Shaping an antibody interface against a bacterial acyl carrier protein

The site on this bacterial acyl carrier protein posed a problem of mixed chemistry. Its helices and loops set nonpolar side chains beside an aspartate, a histidine and two arginines, so a binder had to cover oily surface while leaving polar groups with partners or access to water.

Target sequence: MTNSQDIAQRVRQVLAQQARLSHDALTLDDTADLYQAGMTSHASVNVMLALEAEFDVEFPDHMLTRAVFASISAITAAVARLTDA

Starting antibody Fv: VH: EVQLVQSGAEVKKPGASVKVSCKASGYTFTDLNLHWVRQAPGQGLEWIGGIYLFFGKIKYRQKFQGRVTMTADTSTSTVYMELSSLRSEDTAVYYCARDVFYIVSTTIYAYFDVWGQGTLVTVSS VL: DVQVTQSPSSLSASVGDRVTITCRSSQSLDSSNGGNGLSWYLHKPGKAPQLLIYEVSNRASGVPDRFSGSGSGTDFTLTISSLQPEDFATYYCMQLVDNIYTFGQGTKVEIK

Predicted complex (target, then binder):
């Protein structure tokens, strides 16, 4: 399993537990907009905190945007950036 | 369609404060970030700081830390920048700008796609 | 912190000339733990700055194809293939590194 595939799978698990989606996070398209799929702004804070715990990272302020948290692929890219550092 | 409209020009004395507004329209206000950039006469563009609206975070360039305050009013889609203890070298045109930020693979992209018209702040004795 | 230096600081050129402006960062934008993009802006007196190029080489909407961007590492270039009278302006590059947005000092292009 590639590093990116491992990150994406762990991101899906966090979303399944925290994001309150109307669709199954384990099967949702990587590019699907999570807010359109039911994730509220409140839920996204919980997702952010759970991702920090899962990956042992801290999101810098400039990454705390709708765009970064809008899809599995966007979250995976941000986490990959933070874990590669 | 997307617009950032700023408040009018200000003339201030040294030691005073100025508060400049930037009203956003044509998009969902909290989806993108807003930043302040200034240009003093004969100088280049200088980033002051930004407000990251979706999660409610703020970052200032260290040079301005302690003198600048940025706030937002989501009910009016307006961001404010207040600069205190004004000096003559704070004379500048102040711009607000909308930040487009994303990550592809591990590369960060950030750029200012829409700018306000600018607000001239003159600090003179 | 990271410094961004543009070259030249100013230039004069004739209509139709090819103009090249360089932007050099004190820190590589291709670091092993992730890269950073660079953007270019046009600024005329009395007007707001205008985005020209994002992601190093992509033209913003409405920007003529005589403008192009390239580069990697520490060295980036904005090229105007055939200078037009409306291209007199000051040009700035900008980058985000270590949570800080930094503009180059600007390059003033004057038409002869």
């Amino acid at each position: 399993m590639t590093n990116s595939q491992d990150i994406a799978q762990r991101v899906r698990q966090v979303l399944a537990q925290q994001a309150r989606l109307s669709h199954d996070a384990l099967t949702l398209d990587d590019t699907a907009d999570l807010y359109q799929a039911g994730m509220t702004s409140h839920a996204s804070v919980n997702v952010m905190l759970a991702l920090e715990a899962e990956f042992d990272v801290e999101f810098p302020d400039h990454m705390l945007t709708r765009a970064v948290f809008a899809s599995i692929s966007a979250i995976t890219a941000a986490v990959a950036r933070l874990t590669d550092a | 369609e997307v617009q950032l409209v700023q408040s009018g020009a200000e003339v201030k004395k040294p030691g005073a404060s100025v508060k400049v507004s930037c009203k956003a329209s044509g998009y969902t206000f909290t989806d993108l970030n807003l930043h302040w950039v200034r240009q003093a006469p004969g100088q280049g563009l200088e980033w002051i700081g930004g407000i990251y609206l979706f999660f409610g975070k703020i970052k200032y360039r260290q040079k301005f830390q302690g003198r600048v305050t940025m706030t937002a009013d989501t009910s009016t889609s307006t961001v404010y920048m207040e600069l205190s203890s004004l000096r003559s070298e704070d004379t500048a045109v102040y711009y607000c700008a909308r930040d487009v930020f994303y990550i592809v693979s591990t590369t960060i992209y950030a750029y200012f796609d829409v700018w306000g018209q600018g607000t001239l702040v003159t600090v003179s004795s | 912190d990271v410094q961004v230096t543009q070259s030249p600081s100013s230039l004069s050129a004739s209509v139709g000339d090819r103009v090249t402006i360089t932007c050099r960062s004190s820190q590589s934008l291709d670091s092993s733990n992730g890269g950073n993009g660079l953007s270019w802006y046009l600024h005329k007196p009395g007007k707001a700055p205008q985005l020209l190029i994002y992601e190093v080489s992509n033209r913003a909407s409405g920007v003529p194809d005589r403008f192009s961007g390239s580069g990697s590492g520490t060295d980036f270039t904005l090229t105007i293939s055939s200078l037009q009278p409306e291209d007199f302006a000051t040009y700035y590059c900008m980058q985000l590194v270590d949570n800080i947005y930094t503009f180059g000092q600007g390059t003033k292009v004057e038409i002869k």

Positions are numbered sequentially along each chain, not by an antibody scheme. Every structure and effect described here was computed by a predictive model rather than measured. Each round mutated the parent, meaning the best design so far, and compared the variant with it.

Round 1. The light-chain mutation was G to W at position 34, where the glycine in CDR-L1 only grazed target R81. Against the parent, the variant was predicted to bind more weakly, and it was dropped. No reliable pose emerged, but the bulky ring may have crowded the loop or restricted its backbone.

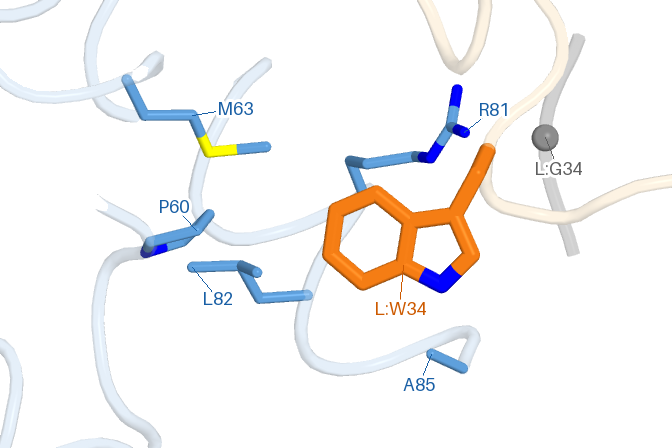
Light-chain G to W at position 34, overlaid on the parent's pose near target M63, R81 and L82, with the old residue gray, the new one orange and target residues blue. In every panel, a dashed line is a polar contact in that particular model; some don't hold up in repeat predictions, and the text doesn't count them.

Round 2. The heavy-chain mutation was I to F at position 103, in CDR-H3, where isoleucine rested against target M63, A77 and A78. The model suggested that this hindered recognition, so the parent stayed. The new contacts were uncertain; a rigid ring was perhaps too large for this nonpolar patch.

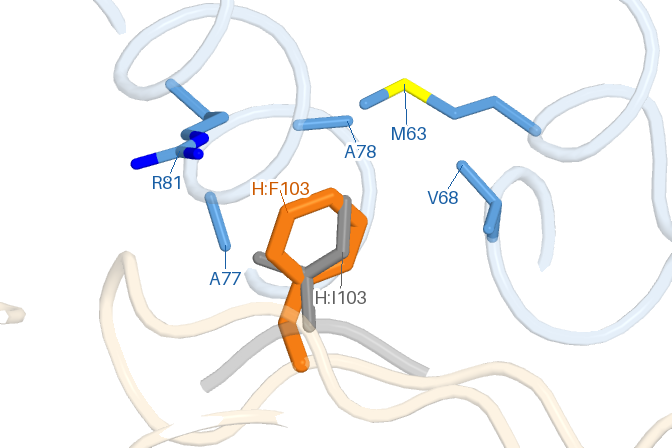
Heavy-chain I to F at position 103, with target M63, A77 and A78.

Round 3. The light-chain mutation N to G at position 33 removed a side chain that lay against target A85. Predicted binding held roughly steady, and the parent was retained. The glycine merely brushed target D84, suggesting that the A85 contact had contributed little.

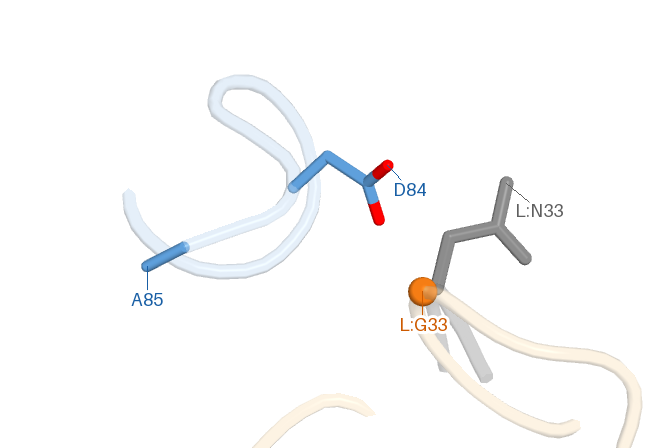
Light-chain N to G at position 33, with target D84 and A85.

Round 4. The light-chain mutation G to A at position 34 added a methyl group to the residue that skimmed target R81. With it included, the binder was expected to underperform the parent, so glycine stayed. No dependable pose resulted. Since both small and large replacements had hurt, the loop probably needed a backbone shape that glycine adopts most easily.

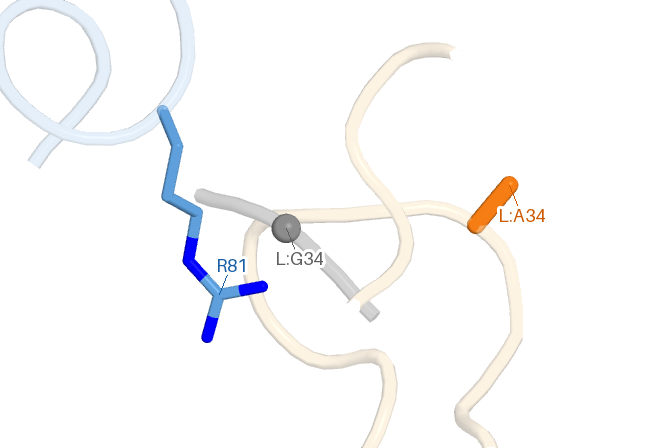
Light-chain G to A at position 34, overlaid on the parent's pose beside target R81.

Round 5. The light-chain mutation N to Y at position 36 replaced a hydrogen-bond partner of target R81. The predicted binding verdict was steady, and the parent remained. Tyrosine lay against target H62 and R81, while heavy-chain T106 lost its packing against target A80 and R81. The gains and losses may have cancelled.

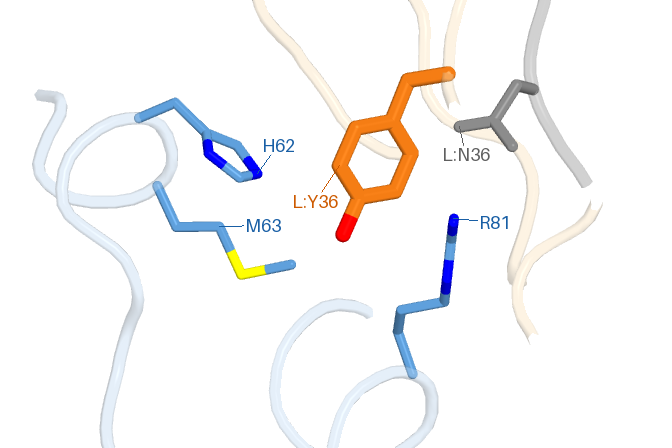
Light-chain N to Y at position 36, with target H62, M63 and R81.

Round 6. The light-chain mutation N to S at position 36 shortened that same partner of target R81. The prediction flagged a possible affinity loss, and serine was discarded. The pose was unresolved, but serine may have been too short to engage an arginine that asparagine and tyrosine both reached.

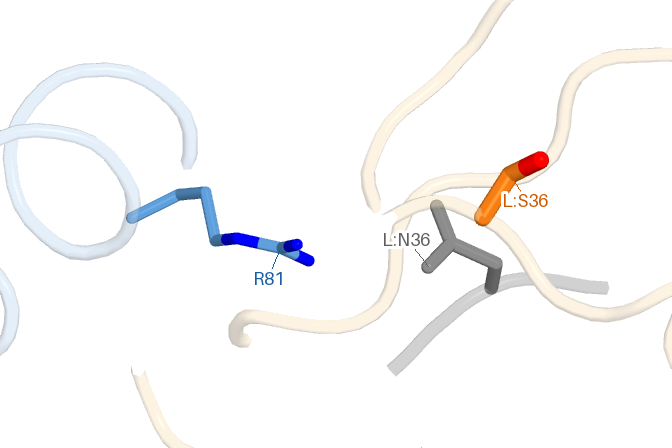
Light-chain N to S at position 36, with target R81.

Round 7. The heavy-chain mutation was F to Q at position 54, in CDR-H2, where the ring pressed against target Y35, T65 and R66. Compared with the parent, the variant was predicted to bind far more weakly and was rejected. It could not be placed reliably. A flexible amide probably made a poor substitute for a flat face against tyrosine and arginine.

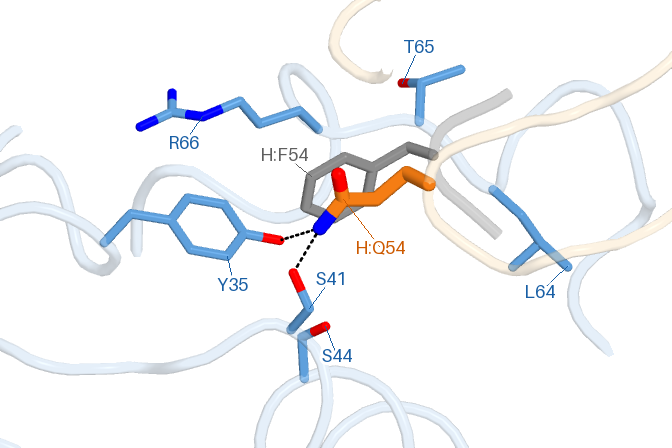
Heavy-chain F to Q at position 54, with target Y35, T65 and R66.

Round 8. The heavy-chain mutation Y to K at position 52 replaced a CDR-H2 ring touching target D61 and H62. The model suggested that this greatly hindered recognition, and tyrosine stayed. Although lysine could in principle pair with D61, no trustworthy pose appeared. Partly burying its charge may have cost more than any pairing returned.

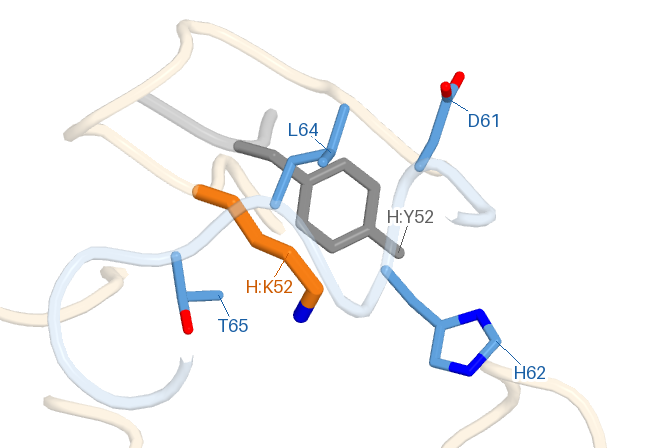
Heavy-chain Y to K at position 52, with target D61, H62 and L64.

Round 9. The heavy-chain mutation was F to H at position 55, where phenylalanine nestled among target S44, V45, L64, T65 and F69. Predicted binding deteriorated sharply versus the parent, which was kept. The variant's contacts were unclear, but histidine was probably too polar for this largely oily pocket.

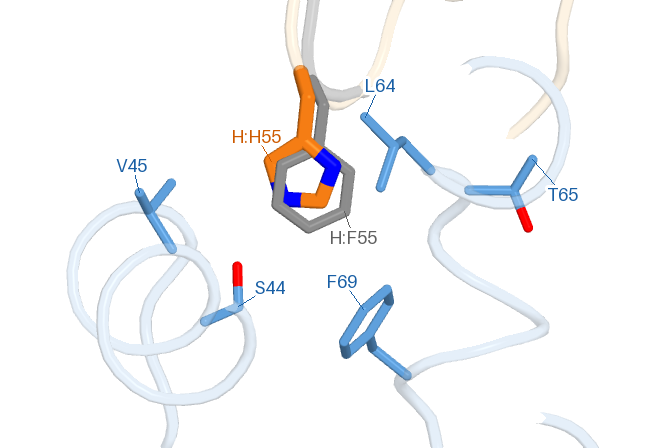
Heavy-chain F to H at position 55, with target V45, L64 and F69.

Round 10. The light-chain mutation G to E at position 35 altered a residue whose backbone hydrogen-bonded to target R81. As long as it carried glutamate, the binder was expected to trail the parent, so the mutation was dropped. No firm pose was found. Losing glycine's flexibility may have outweighed any attraction to the arginine.

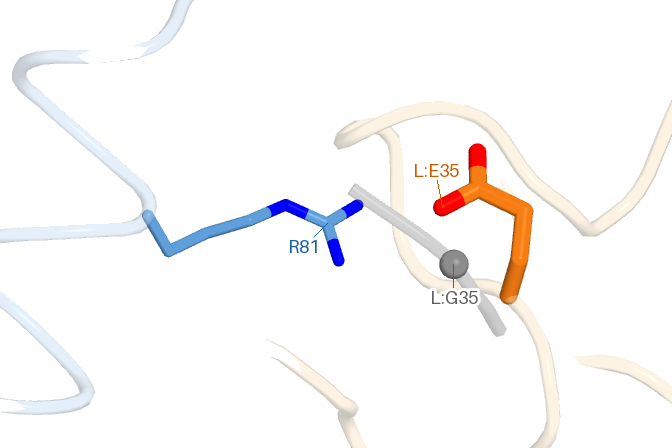
Light-chain G to E at position 35, overlaid on the parent's pose beside target R81.

Round 11. The heavy-chain mutation F to I at position 55 replaced the ring seated among target S44, V45, L64, T65 and F69. The verdict on predicted binding was much worse, and phenylalanine remained. The pose was again uncertain. Hydrophobicity alone seemed insufficient, perhaps because the shorter, branched isoleucine could not fill the pocket.

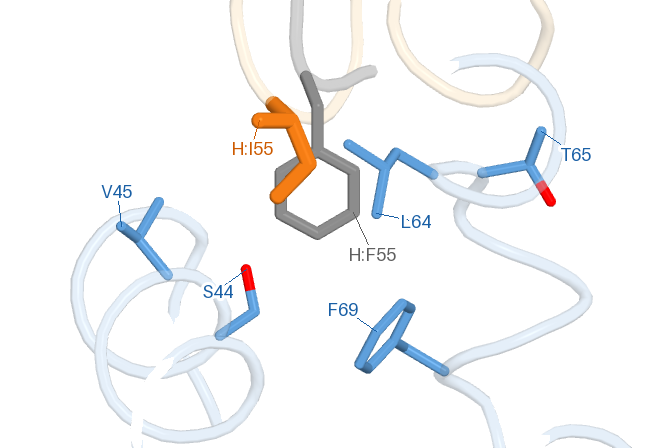
Heavy-chain F to I at position 55, with target V45, L64 and F69.

Round 12. Three heavy-chain mutations came together: F to W at position 54, T to N at position 106 and I to R at position 108. F54 had touched target Y35, T65 and R66; T106 had touched target A80 and R81, with a backbone hydrogen bond to the latter; and I108 had leaned on R81. The prediction flagged a possible large affinity loss, and none was kept. There was no reliable pose. Crowding by tryptophan or repulsion between arginines was plausible, but no single mutation could be blamed.

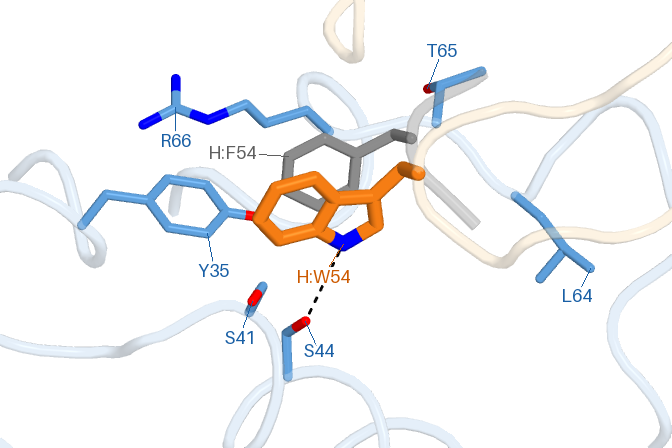
Heavy-chain F to W at position 54, with target Y35, T65 and R66.

Round 13. The heavy-chain mutations were F to A at position 54, F to M at position 55 and F to T at position 101. The first two rings had flanked target T65, and the third had covered target H62, M63 and V68. Set against the parent, the variant was predicted to bind more weakly and was discarded. Lost aromatic packing was a likely cause, though without a credible pose it was unclear why the penalty was milder than for single mutations at positions 54 and 55.

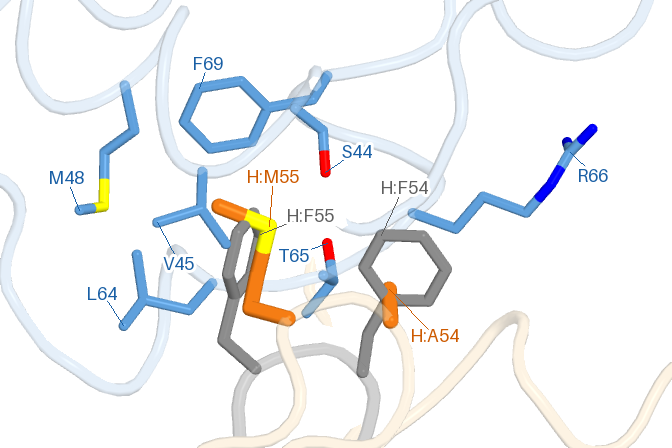
Heavy-chain F to A at position 54 and F to M at position 55, with target V45, L64, T65, R66 and F69.

Round 14. The heavy-chain mutation F to D at position 54 put an acid where the ring had met target Y35, T65 and R66. The model suggested that this hindered recognition, and the parent stood. No pose was well supported. Attraction to R66 might explain why aspartate cost less than glutamine, although neither replaced the ring.

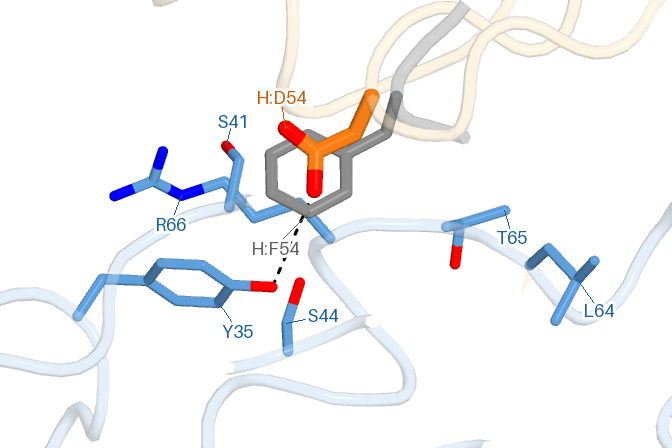
Heavy-chain F to D at position 54, with target Y35, T65 and R66.

Round 15. The light-chain mutation was G to F at position 37, a CDR-L1 residue with no consistent target contact. Predicted binding improved, and the variant became the parent. The new ring lay against target H62, probably filling unused space. Heavy-chain K57 gained a salt bridge to target D61, heavy-chain I103 reached target A74, and light-chain S31 hydrogen-bonded to the backbone of target L82. In exchange, heavy-chain D31 lost its salt bridge to target R66, and heavy-chain Y52 and F55 lost their packing against target H62 and S44, respectively.

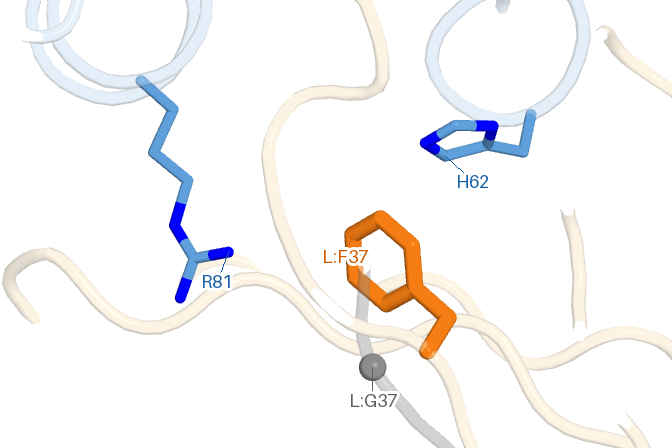
Light-chain G to F at position 37, with the old binder overlaid on the new pose near target H62 and R81.

Round 16. Heavy-chain D to E at position 99 and I to S at position 108 accompanied light-chain S to T at position 32. D99 had made no lasting target contact, I108 had rested on target R81, and S32 had grazed target E58, P60 and L82. With all three included, the binder was expected to outbind the parent by a wide margin, and it took the parent's place. E99 now met target H62, S108 only skimmed R81, and T32 lay against target A85. Heavy-chain I103 traded target A74 for A78 and R81, while hydrogen bonds from light-chain S31 to target L82 and from the light-chain N33 backbone to H62 disappeared. Glutamate's longer reach may have helped, but no mutation was tested alone.

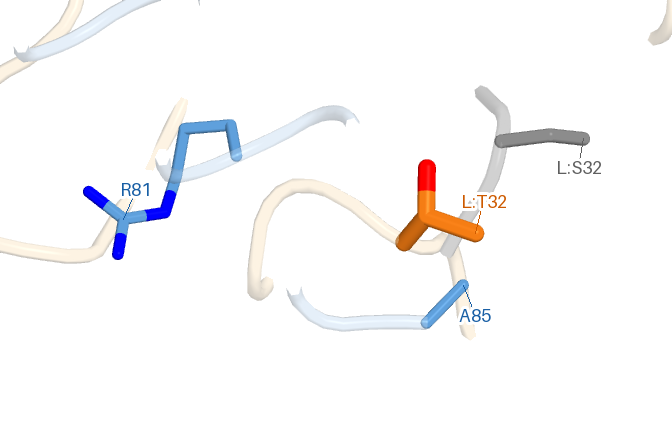
Light-chain S to T at position 32, with the old binder overlaid on the new pose near target R81 and A85.

Round 17. The heavy-chain mutation F to R at position 54 replaced a ring that now touched target Y35, S41, T65 and R66. The computed binding verdict was far worse, and the parent was kept. The variant had no convincing pose. Arginine probably both sacrificed ring packing and placed a like charge beside R66.

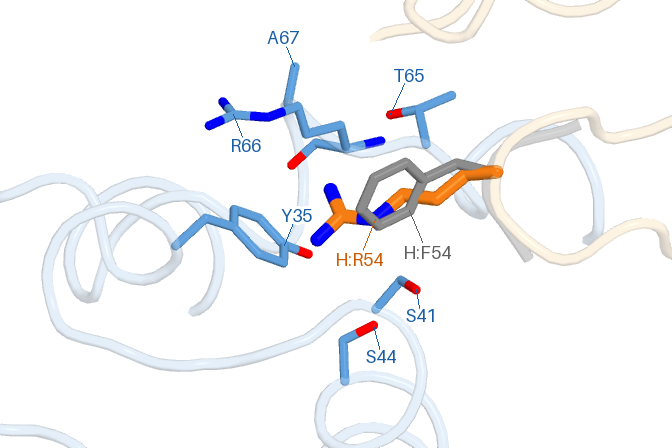
Heavy-chain F to R at position 54, overlaid on the parent's pose near target Y35, S41, T65 and R66.

Round 18. The heavy-chain mutation was Y to M at position 52, where tyrosine by then rested only on target D61. The prediction flagged a possible affinity gain, and methionine was adopted. It touched both D61 and target L64, while heavy-chain N33 gained a hydrogen bond to the D61 backbone. Flexible like lysine but uncharged, methionine probably fitted beside the leucine without the cost of burying a charge.

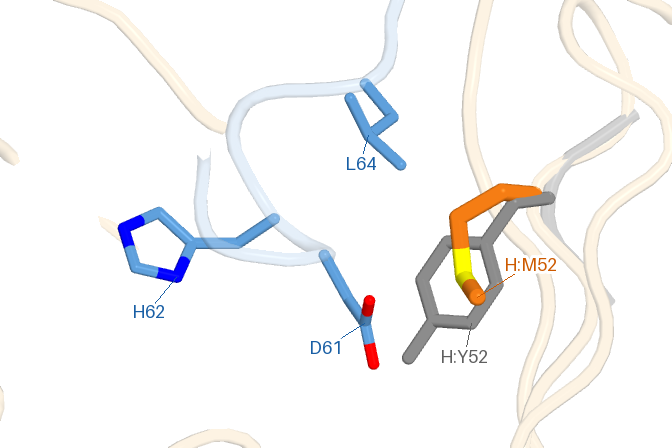
Heavy-chain Y to M at position 52, with target D61, H62 and L64.

The round 18 variant was the best overall, with predicted binding far better than the start's. It carried heavy-chain M52, E99 and S108, and light-chain T32 and F37.

Final sequence: VH: EVQLVQSGAEVKKPGASVKVSCKASGYTFTDLNLHWVRQAPGQGLEWIGGIMLFFGKIKYRQKFQGRVTMTADTSTSTVYMELSSLRSEDTAVYYCAREVFYIVSTTSYAYFDVWGQGTLVTVSS VL: DVQVTQSPSSLSASVGDRVTITCRSSQSLDSTNGGNFLSWYLHKPGKAPQLLIYEVSNRASGVPDRFSGSGSGTDFTLTISSLQPEDFATYYCMQLVDNIYTFGQGTKVEIK

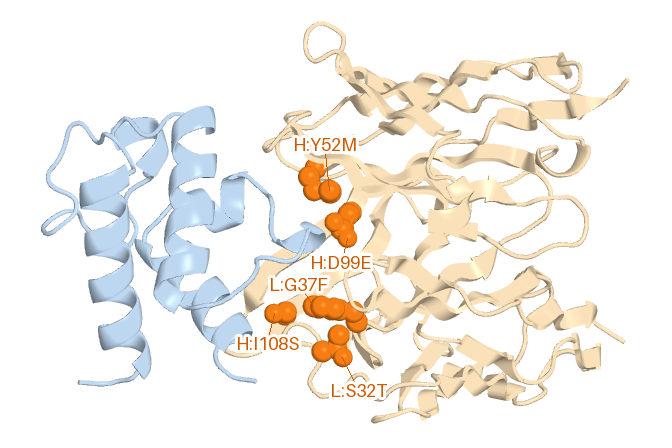
The final complex, with the target pale blue, the binder pale orange and side chains that differ from the start as orange spheres.

The predictions favored two heavy-chain phenylalanines as anchors: F54 against target Y35, S41, T65 and R66, and F55 among target V45, M48, L64, T65 and F69. Every variant replacing either fared worse. Around target D61, they favored a flexible, nonpolar side chain at heavy-chain position 52, with heavy-chain K57 supplying a salt bridge and heavy-chain N33 and light-chain N99 bonding to the backbone. Target H62 was best enclosed by light-chain F37 and L96 and heavy-chain F101 and E99, although E99 was favored only as part of a trio.

Near target R81, the predictions preferred isoleucine to a ring at heavy-chain position 103, glycine at light-chain positions 34 and 35, and more reach than serine at light-chain position 36. They argued against a charge at heavy-chain position 54, lysine at 52, and a polar or short, branched side chain at 55, even where a nearby target residue made the chemistry look complementary.